A Minibinder for the Protein Component of Ribonuclease P: Mutations Across a Helical Interface

The target is the ribonuclease P protein component from Oscillospiraceae, the partner of the catalytic RNA that trims precursor tRNAs. The binder is a 72-residue minibinder made of four helices.

Target sequence: MKRAVTLKENYEFRRMYQKGASAVGGGMVVYCRKNRLDHNRLGITVSVKLGHAVVRNRARRRLREVYRLHTPQLKKGYDVVLVARGRTATCPWKDLNETFLRLCRKLDLLEAAE
Starting binder sequence: QEDIDAAIDLLLSAKDDDDVIAPAAGYFALFAAEGIPALERLFEELVRRLREAGKERQVRVLRATYREFVAQ

Modelled complex:
């Protein structure tokens, strides 16, 4: 049986928004909560009812990629939700990565260097 | 309705603008998944309750966040 690596159920997102620690940046909001697993789970929120589908799909893809790229730097045992903002689909790739790392550092989600 | 009450409790306890932006972003997305009317009801109720509590800065931040959210 495969381990769950994504958040899928509405109640999981609702709990995160209500009880999770959060940090806000221009290209995303990051929420996190400790879980009881030996690994992290990722949830991505982009509204499916607003805006153009192409923009929403791009935002989702960019958030998924930024998370995947930096996974080795993250502490384990956390549920993490990334919420798209207006600039998620369009800001420079460098800025999106820097924002993710800055917000994760603020939330103490990064493993210590070395 | 319980989700609206939970959202308003978080917004009423906000200490800075980020404490408004974060829950707003999450709850707007949650309600938008149910449909535009649900999102509109949420926004209108949050504004109403914040104004009743005298939280005018939070209202301004909430409106800006909503405008950004719907303009995506």
């Amino acid at each position: 049986m495969k381990r769950a690596v994504t958040l899928k159920e509405n109640y999981e997102f609702r709990r995160m928004y209500q009880k999770g620690a959060s940090a806000v940046g221009g290209g995303m909001v990051v929420y996190c909560r400790k879980n009881r697993l030996d690994h992290n789970r990722l949830g991505i929120t982009v509204s499916v009812k607003l805006g153009h589908a192409v923009v929403r799909n791009r935002a989702r893809r960019r958030l998924r990629e930024v998370y995947r790229l930096h996974t080795p730097q993250l502490k384990k045992g956390y549920d993490v939700v990334l919420v798209a903002r207006g600039r998620t689909a369009t800001c420079p790739w460098k800025d999106l990565n820097e924002t993710f790392l800055r917000l994760c550092r603020k939330l103490d989600l990064l493993e210590a260097a070395e | 309705q319980e989700d609206i009450d939970a959202a308003i409790d978080l917004l009423l306890s906000a200490k800075d603008d980020d404490d408004v932006i974060a829950p707003a972003a999450g709850y707007f997305a949650l309600f938008a998944a149910e449909g535009i009317p649900a999102l509109e009801r949420l926004f209108e109720e949050l504004v109403r309750r914040l104004r009743e509590a005298g939280k005018e800065r939070q209202v301004r931040v909430l409106r800006a966040t909503y405008r950004e959210f719907v303009a995506q």

The site on the target combines a helical patch (N10, R14, Y17, Q18), strand residues (S22, V24, V29, Y31, T45, V83) and loops around S47 to G51 and A84 to G86. It offers basic side chains, notably R14, K49 and R85, beside tyrosines and small nonpolar residues. In the starting design, binder helix 1 placed D3 in a salt bridge with target R14 and A6 against Q18. Helix 2 set D18 and I21 against V24, Y27 against Y17 and L30 against R14, while the backbone of A22 hydrogen-bonded to Y31. I36 on helix 3 packed on K49. On helix 4, E68 formed a salt bridge with R85, and F69 and V70 lay against L50. Every structure and every outcome described here was computed; none was measured in a laboratory. The starting design served as the first reference.

The first mutant carried A25E and A33Q, both on binder helix 2. A25 lightly touched target V29 and V83, while A33 had no lasting contact. The mutant was predicted to weaken binding greatly, so the reference stayed as it was. The model gave no trustworthy placement for the new side chains. A charged glutamate probably suited the nonpolar valines poorly, though the pair was not separated.

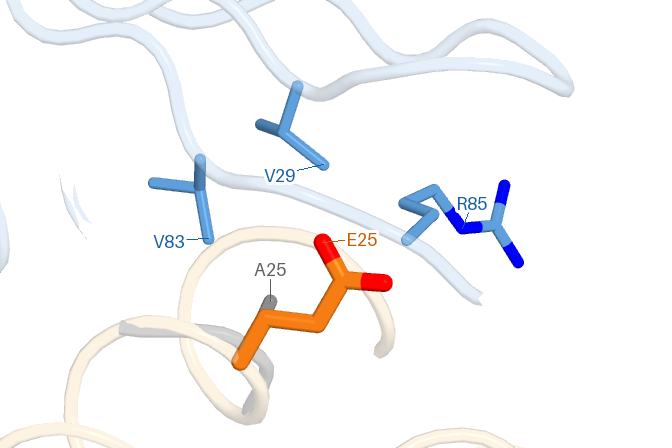
Close-up of A25E laid onto the earlier design's pose, with the old side chain in gray, the new one in orange and target residues V29, V83 and R85 in blue. These views use one predicted model apiece and draw its polar contacts as dashes; the discussion ignores those that don't recur across predictions.

The next mutant combined A29S and F31L on helix 2. A29 made slight contact with target T45, and F31 had no steady contact. This mutant scored above the reference and replaced it, carrying S29 and L31 forward. S29 now packed on S47, whereas L31 still touched nothing steadily. Elsewhere, binder E34 gained a salt bridge with R14, and the side chain of E68 hydrogen-bonded to the backbone of G86. Added polar and charged contacts may explain the gain, but neither mutation can be credited alone.

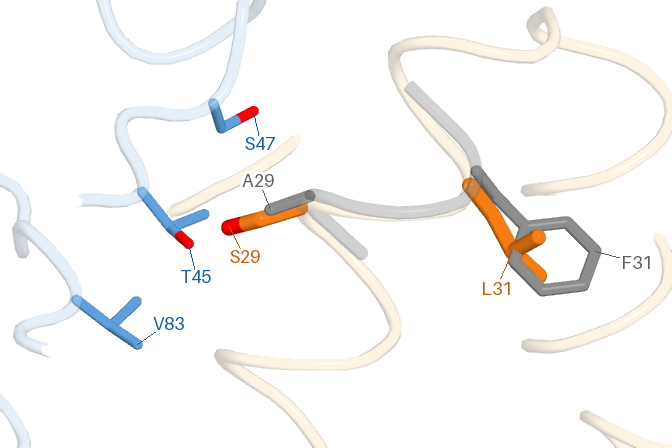
Close-up of A29S and F31L, with target residues T45, S47 and V83.

G26L on helix 2 was then paired with V70I on helix 4. G26 grazed target Y17, and V70 grazed K49. Binding was predicted to be much weaker, and the reference was kept. With no reliable pose, the new contacts are unknown. Leucine is far bulkier than glycine, so crowding at position 26 is a plausible cause.

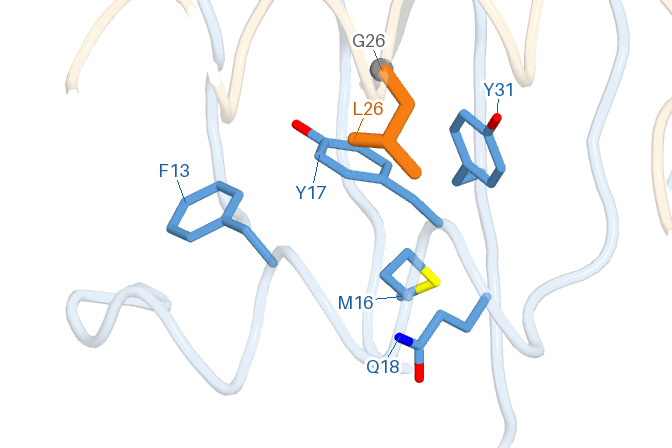
Close-up of G26L laid onto the earlier design's pose, with target residues F13, M16, Y17, Q18 and Y31.

Another mutant joined L10Q on helix 1, Y27Q on helix 2 and F69V on helix 4. L10 lay lightly against target Y17 and Q18, Y27 packed on Y17, and F69 packed on L50, A84 and R85. It scored far below the reference, which did not change. Again the model settled on no dependable pose. Glutamine cannot replace the aromatic ring that faced Y17, which may have contributed, but the three mutations were not tested apart.

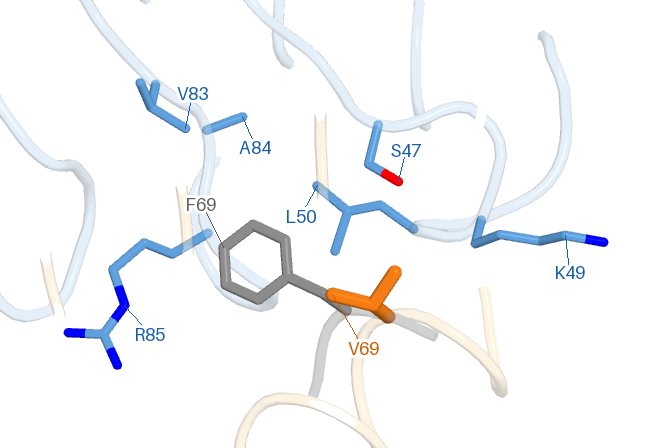
Close-up of F69V laid onto the earlier design's pose, with target residues S47, K49, L50, V83, A84 and R85.

D19R and P23V, both on helix 2, were tried together. D19 had no steady contact with the target, and P23 made only slight contact with Y31. The combination was predicted to strengthen binding and became the reference, so R19 and V23 were carried forward. R19 hydrogen-bonded to target S22, and the backbone of V23 hydrogen-bonded to Y31. In exchange, S29 lost its packing on S47 and F69 its packing on L50. The new hydrogen bonds plausibly outweighed those losses, though their separate shares are unknown.

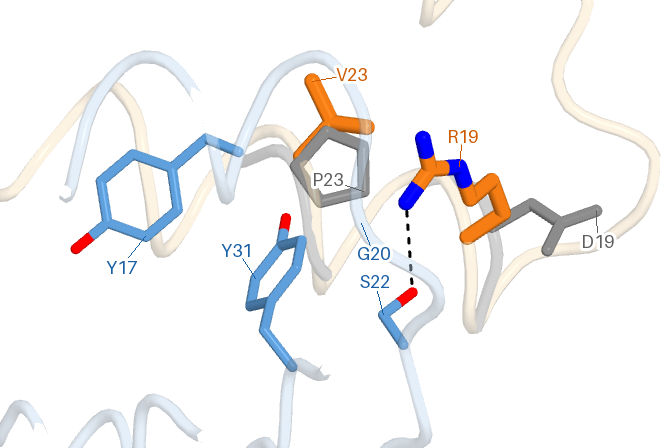
Close-up of D19R and P23V, with target residues Y17, G20, S22 and Y31.

A6L on helix 1 and R19K on helix 2 came next. A6 packed on target Q18, and R19 held its hydrogen bond to S22. Predicted binding fell sharply, leaving the reference in place. L6 still packed on Q18, but K19 only skimmed G20 and S22, without the hydrogen bond. That loss may have contributed; lysine's positive charge alone did not preserve the contact that arginine had made.

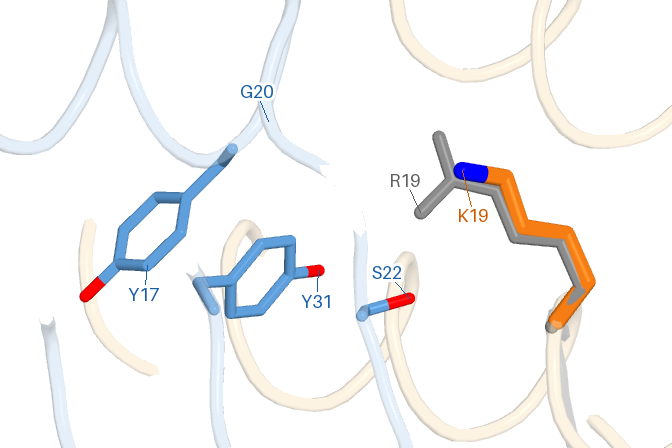
Close-up of R19K, with target residues Y17, G20, S22 and Y31.

A further mutant held A6S, L30K and I36V, on helices 1, 2 and 3. A6 packed on target Q18, L30 on R14 and I36 on K49. The mutant scored far below the reference and was set aside. S6 kept its packing and added a hydrogen bond to Q18, while V36 only lightly touched K49. S29 regained S47, but D3 no longer packed on R14. K30 sat near R14 with the same positive charge, and repulsion there is a likely, though not isolated, reason.

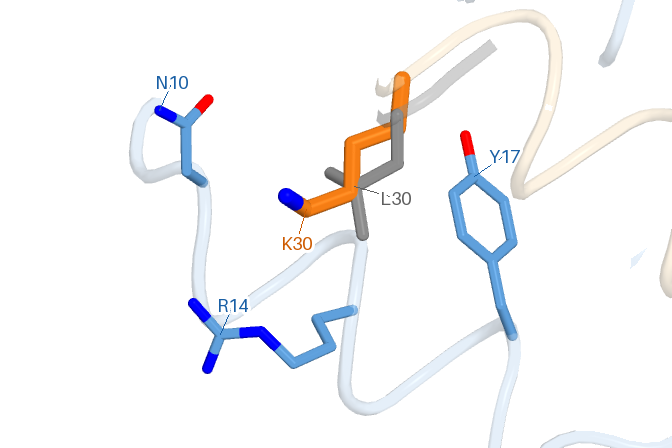
Close-up of L30K, with target residues N10, R14 and Y17.

I36V and L39F on helix 3 were combined with E68Q on helix 4. I36 packed on target K49 and L39 brushed it; E68 packed on R85, formed a salt bridge with it, and used its side chain to hydrogen-bond to the backbone of G86. The prediction was a large loss of binding, and the reference stood. F39 now packed on K49 and L30 reached N10, but V36 made only slight contact with K49. Q68 kept just a hydrogen bond to R85. Glutamine is neutral, so losing the charge pairing probably hurt.

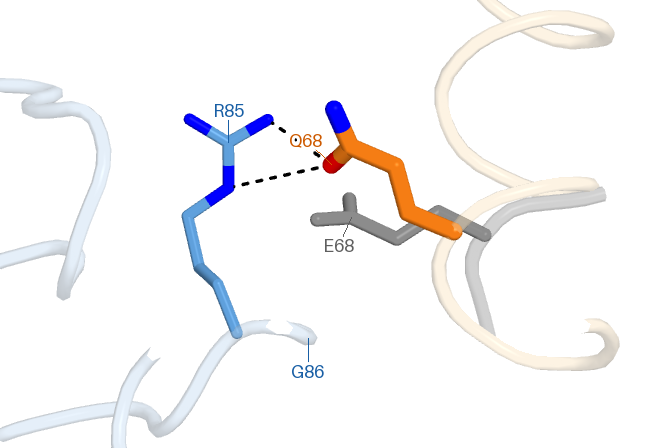
Close-up of E68Q, with target residues R85 and G86.

Y27Q on helix 2 was also tried with V70I on helix 4. Y27 packed on target Y17, and V70 lightly touched K49. This mutant was predicted to bind far more weakly than the reference, which was retained. Q27 only brushed Q18, while I70 packed on K49. S29 moved onto Y17, and the backbone hydrogen bond to Y31 passed from V23 to G26. The missing contact between aromatic rings is a reasonable explanation, since the fuller contact at K49 did not rescue the design.

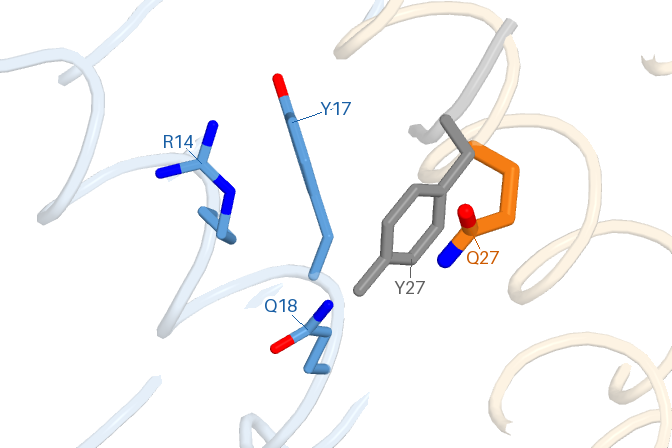
Close-up of Y27Q, with target residues R14, Y17 and Q18.

R19T on helix 2 was paired with V70D on helix 4. R19 hydrogen-bonded to target S22, and V70 made slight contact with K49. The mutant scored below the reference, a plain loss, and was not adopted. D70 packed on K49 and formed a salt bridge with it; S29 packed on S47, L39 on K49 and F69 on L50. T19 touched nothing steadily. The shorter threonine's loss of the S22 contact may have mattered, but the contacts as a whole do not clearly explain the result.

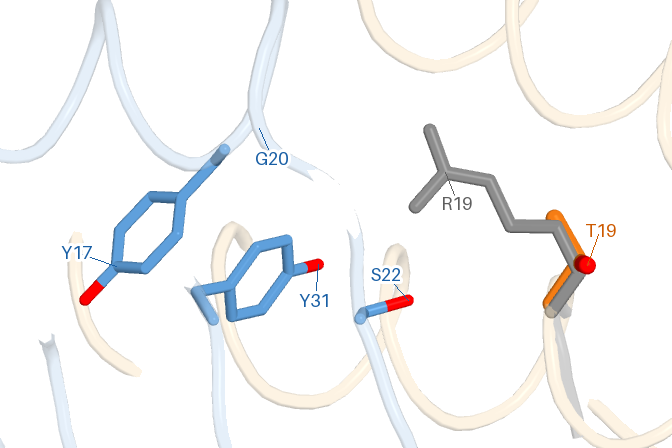
Close-up of R19T, with target residues Y17, G20, S22 and Y31.

G26I on helix 2 and E44R on helix 3 formed the following mutant. G26 lightly touched target Y17, while E44 had no steady contact. Predicted binding was much weaker, and the reference carried on unchanged. No pose could be relied upon. As with leucine, isoleucine's added bulk at position 26 may have been too much for the space.

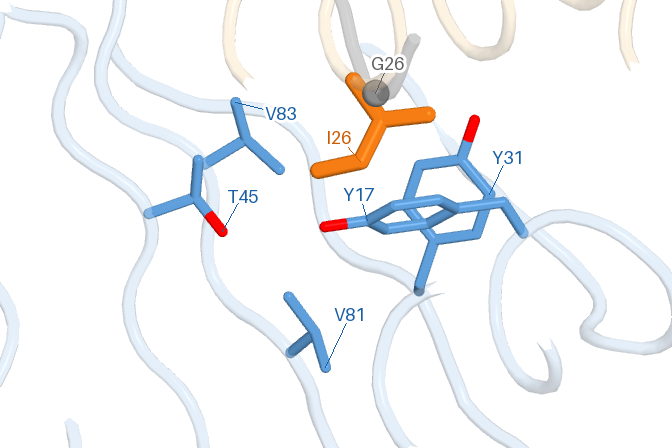
Close-up of G26I, with target residues Y17, Y31, T45, V81 and V83.

L30I on helix 2 was joined to I36M on helix 3. L30 packed on target R14, and I36 on K49. The pair was predicted to weaken binding, plainly but not drastically, so neither mutation was kept. I30 packed on both R14 and Y17, and M36 still packed on K49. These contacts look no poorer than before and do not explain the loss.

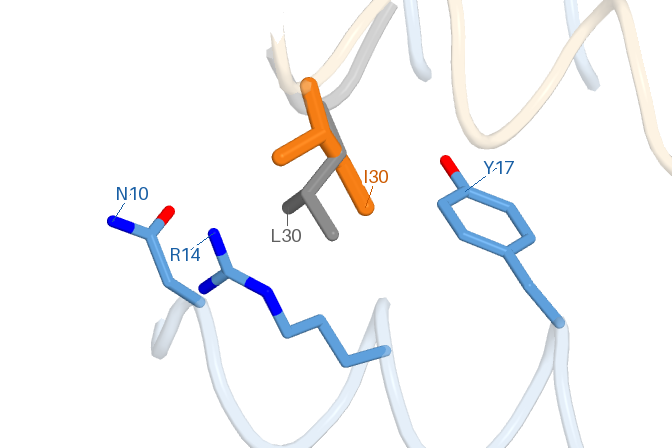
Close-up of L30I, with target residues N10, R14 and Y17.

R19Q and A22W, both on helix 2, were introduced together. R19 hydrogen-bonded to target S22; A22 packed on Y31, and its backbone hydrogen-bonded to the same residue. The mutant scored far below the reference, which remained. The model did not place the altered interface reliably. Tryptophan is much larger than alanine and may not have fitted against Y31, although R19Q could also have contributed.

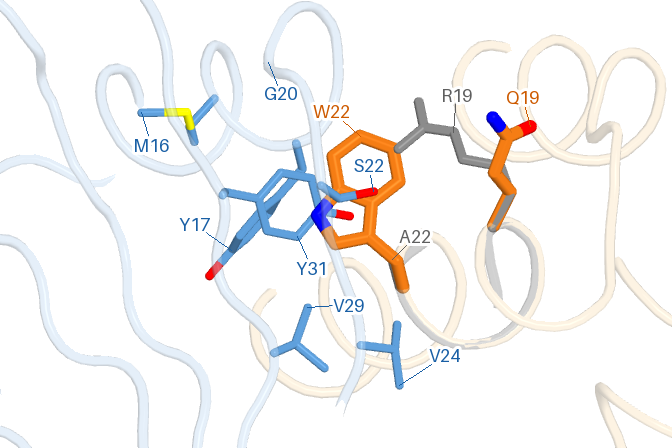
Close-up of A22W and R19Q laid onto the earlier design's pose, with target residues M16, Y17, G20, S22, V24, V29 and Y31.

One mutant carried E2S on helix 1, A33E on helix 2 and F69V on helix 4. E2 and A33 had no steady target contact, and F69 packed on S47. It was predicted to strengthen binding and became the reference, with S2, E33 and V69 carried forward. The backbone of V69 hydrogen-bonded to S47, and E33 lightly touched V48, while S2 remained without steady contact. S29 packed on S47, L30 on N10 and V70 on K49. Valine's smaller size may have allowed a closer fit near S47, but the gain belongs to the combination.

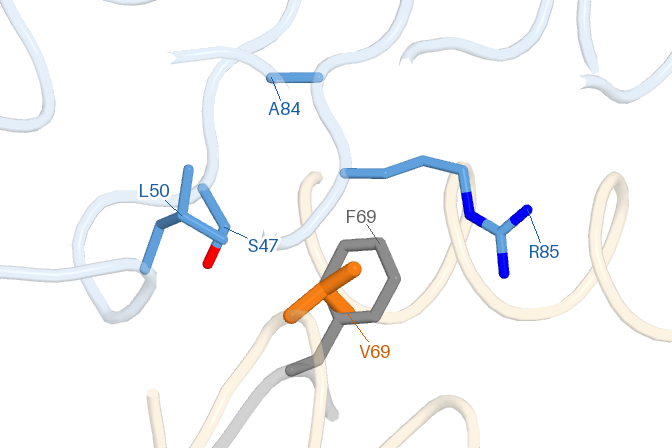
Close-up of F69V, with target residues S47, L50, A84 and R85.

D18E and R19E were neighboring mutations on helix 2. D18 packed on target V24, and R19 hydrogen-bonded to S22. A large drop in predicted binding followed, and the reference was left alone. E18 kept its packing on V24 and gained a salt bridge with K106, but E19 had no steady contact. A22 stopped packing on Y31, and E68 lost its hydrogen bond to the backbone of G86. The loss of R19's contact probably contributed, and the new salt bridge did not compensate.

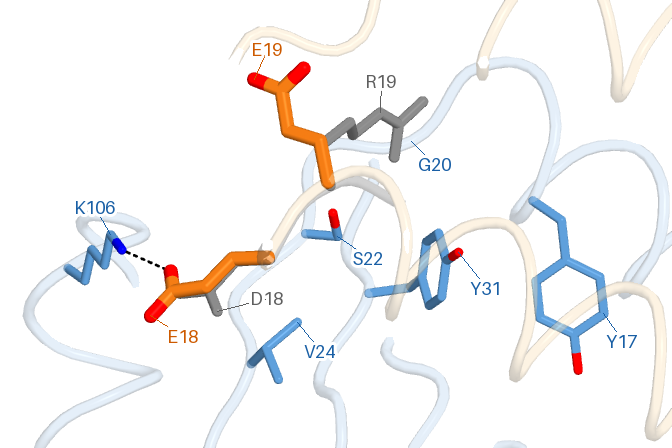
Close-up of D18E and R19E, with target residues Y17, G20, S22, V24, Y31 and K106.

L10M on helix 1 was tested with V23E on helix 2. L10 lightly touched target Y17 and Q18, and the backbone of V23 hydrogen-bonded to Y31. The mutant was predicted to bind much more weakly, and the reference was not replaced. The pose was too uncertain to read new contacts from. Exchanging nonpolar valine for charged glutamate was the sharper chemical change and may be the cause, but L10M was not ruled out.

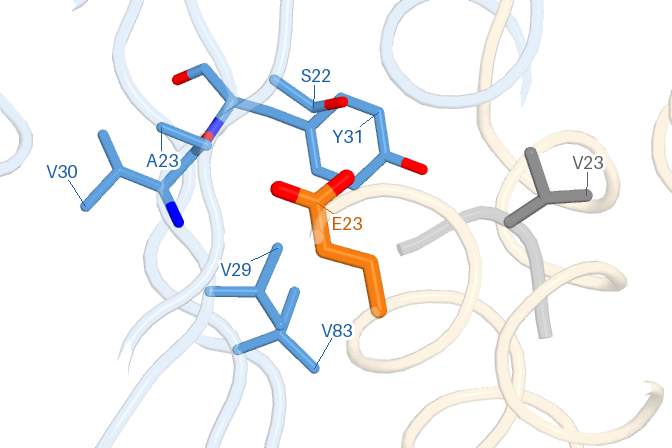
Close-up of V23E laid onto the earlier design's pose, with target residues S22, A23, V29, V30, Y31 and V83.

L10E on helix 1 was combined with E34S on helix 2. L10 rested lightly on target Y17 and Q18, and E34 lightly touched R14. The result scored far below the reference, which again stayed. E10 merely brushed Q18, and S34 had no steady contact. A71 packed on L50, but A6 lost Q18 and L30 lost N10. Putting a charge in place of a nonpolar side chain at position 10 may have disturbed this region, though the two mutations were not separated.

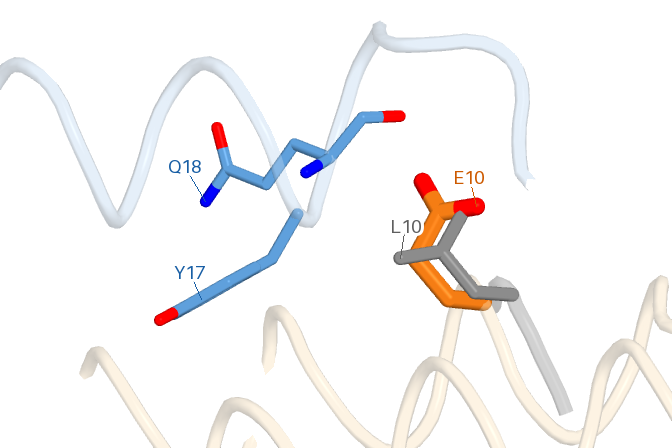
Close-up of L10E, with target residues Y17 and Q18.

The best design overall was therefore the mutant that introduced E2S, A33E and F69V on top of A29S, F31L, D19R and P23V. It was predicted to bind far more strongly than the starting design, with a confidently modelled interface.

Final binder sequence: QSDIDAAIDLLLSAKDDDRVIAVAAGYFSLLAEEGIPALERLFEELVRRLREAGKERQVRVLRATYREVVAQ

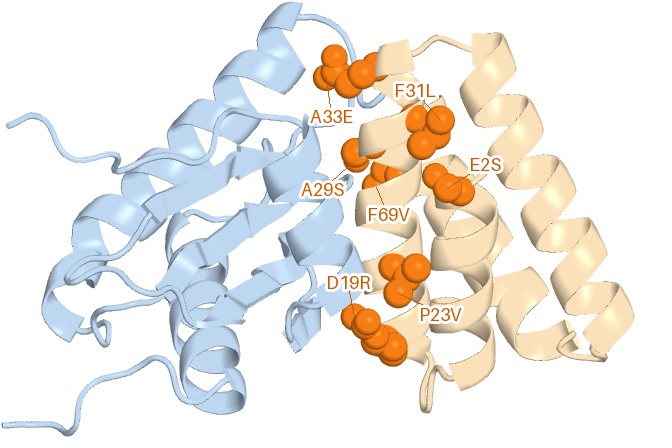
The whole final complex, with the target in pale blue, the binder in pale orange and the side chains that differ from the start as orange spheres.

What the predictions favor for this target is a binder whose second helix carries much of the interface. Position 19 favored arginine, which hydrogen-bonded to target S22; lysine, threonine, glutamine and glutamate all appeared in losing mutants, though always with a companion mutation. Small residues appear to suit positions 22 and 26, where large replacements coincided with steep losses. Position 27 favored an aromatic side chain against Y17, and position 30 a nonpolar one near N10 and R14, with leucine in the best design. At position 23, valine accompanied a backbone hydrogen bond to Y31, and serine at 29 could pack on S47.

Acidic residues suited the basic parts of the target: D3 faced R14, although it was never varied, and E68 paired with R85 while its side chain also reached the backbone of G86. Isoleucine at 36 packed on K49, and valine at 69 met S47 through its backbone. Position 10 is best left as leucine on present evidence, since every replacement was in a losing mutant. The predictions advise against placing a positive charge near R14, a bulky side chain at 22 or 26, or a neutral residue at 68. Because most mutations were made together, these remain preferences to test one at a time. A new contact, even a salt bridge, did not guarantee a better predicted design.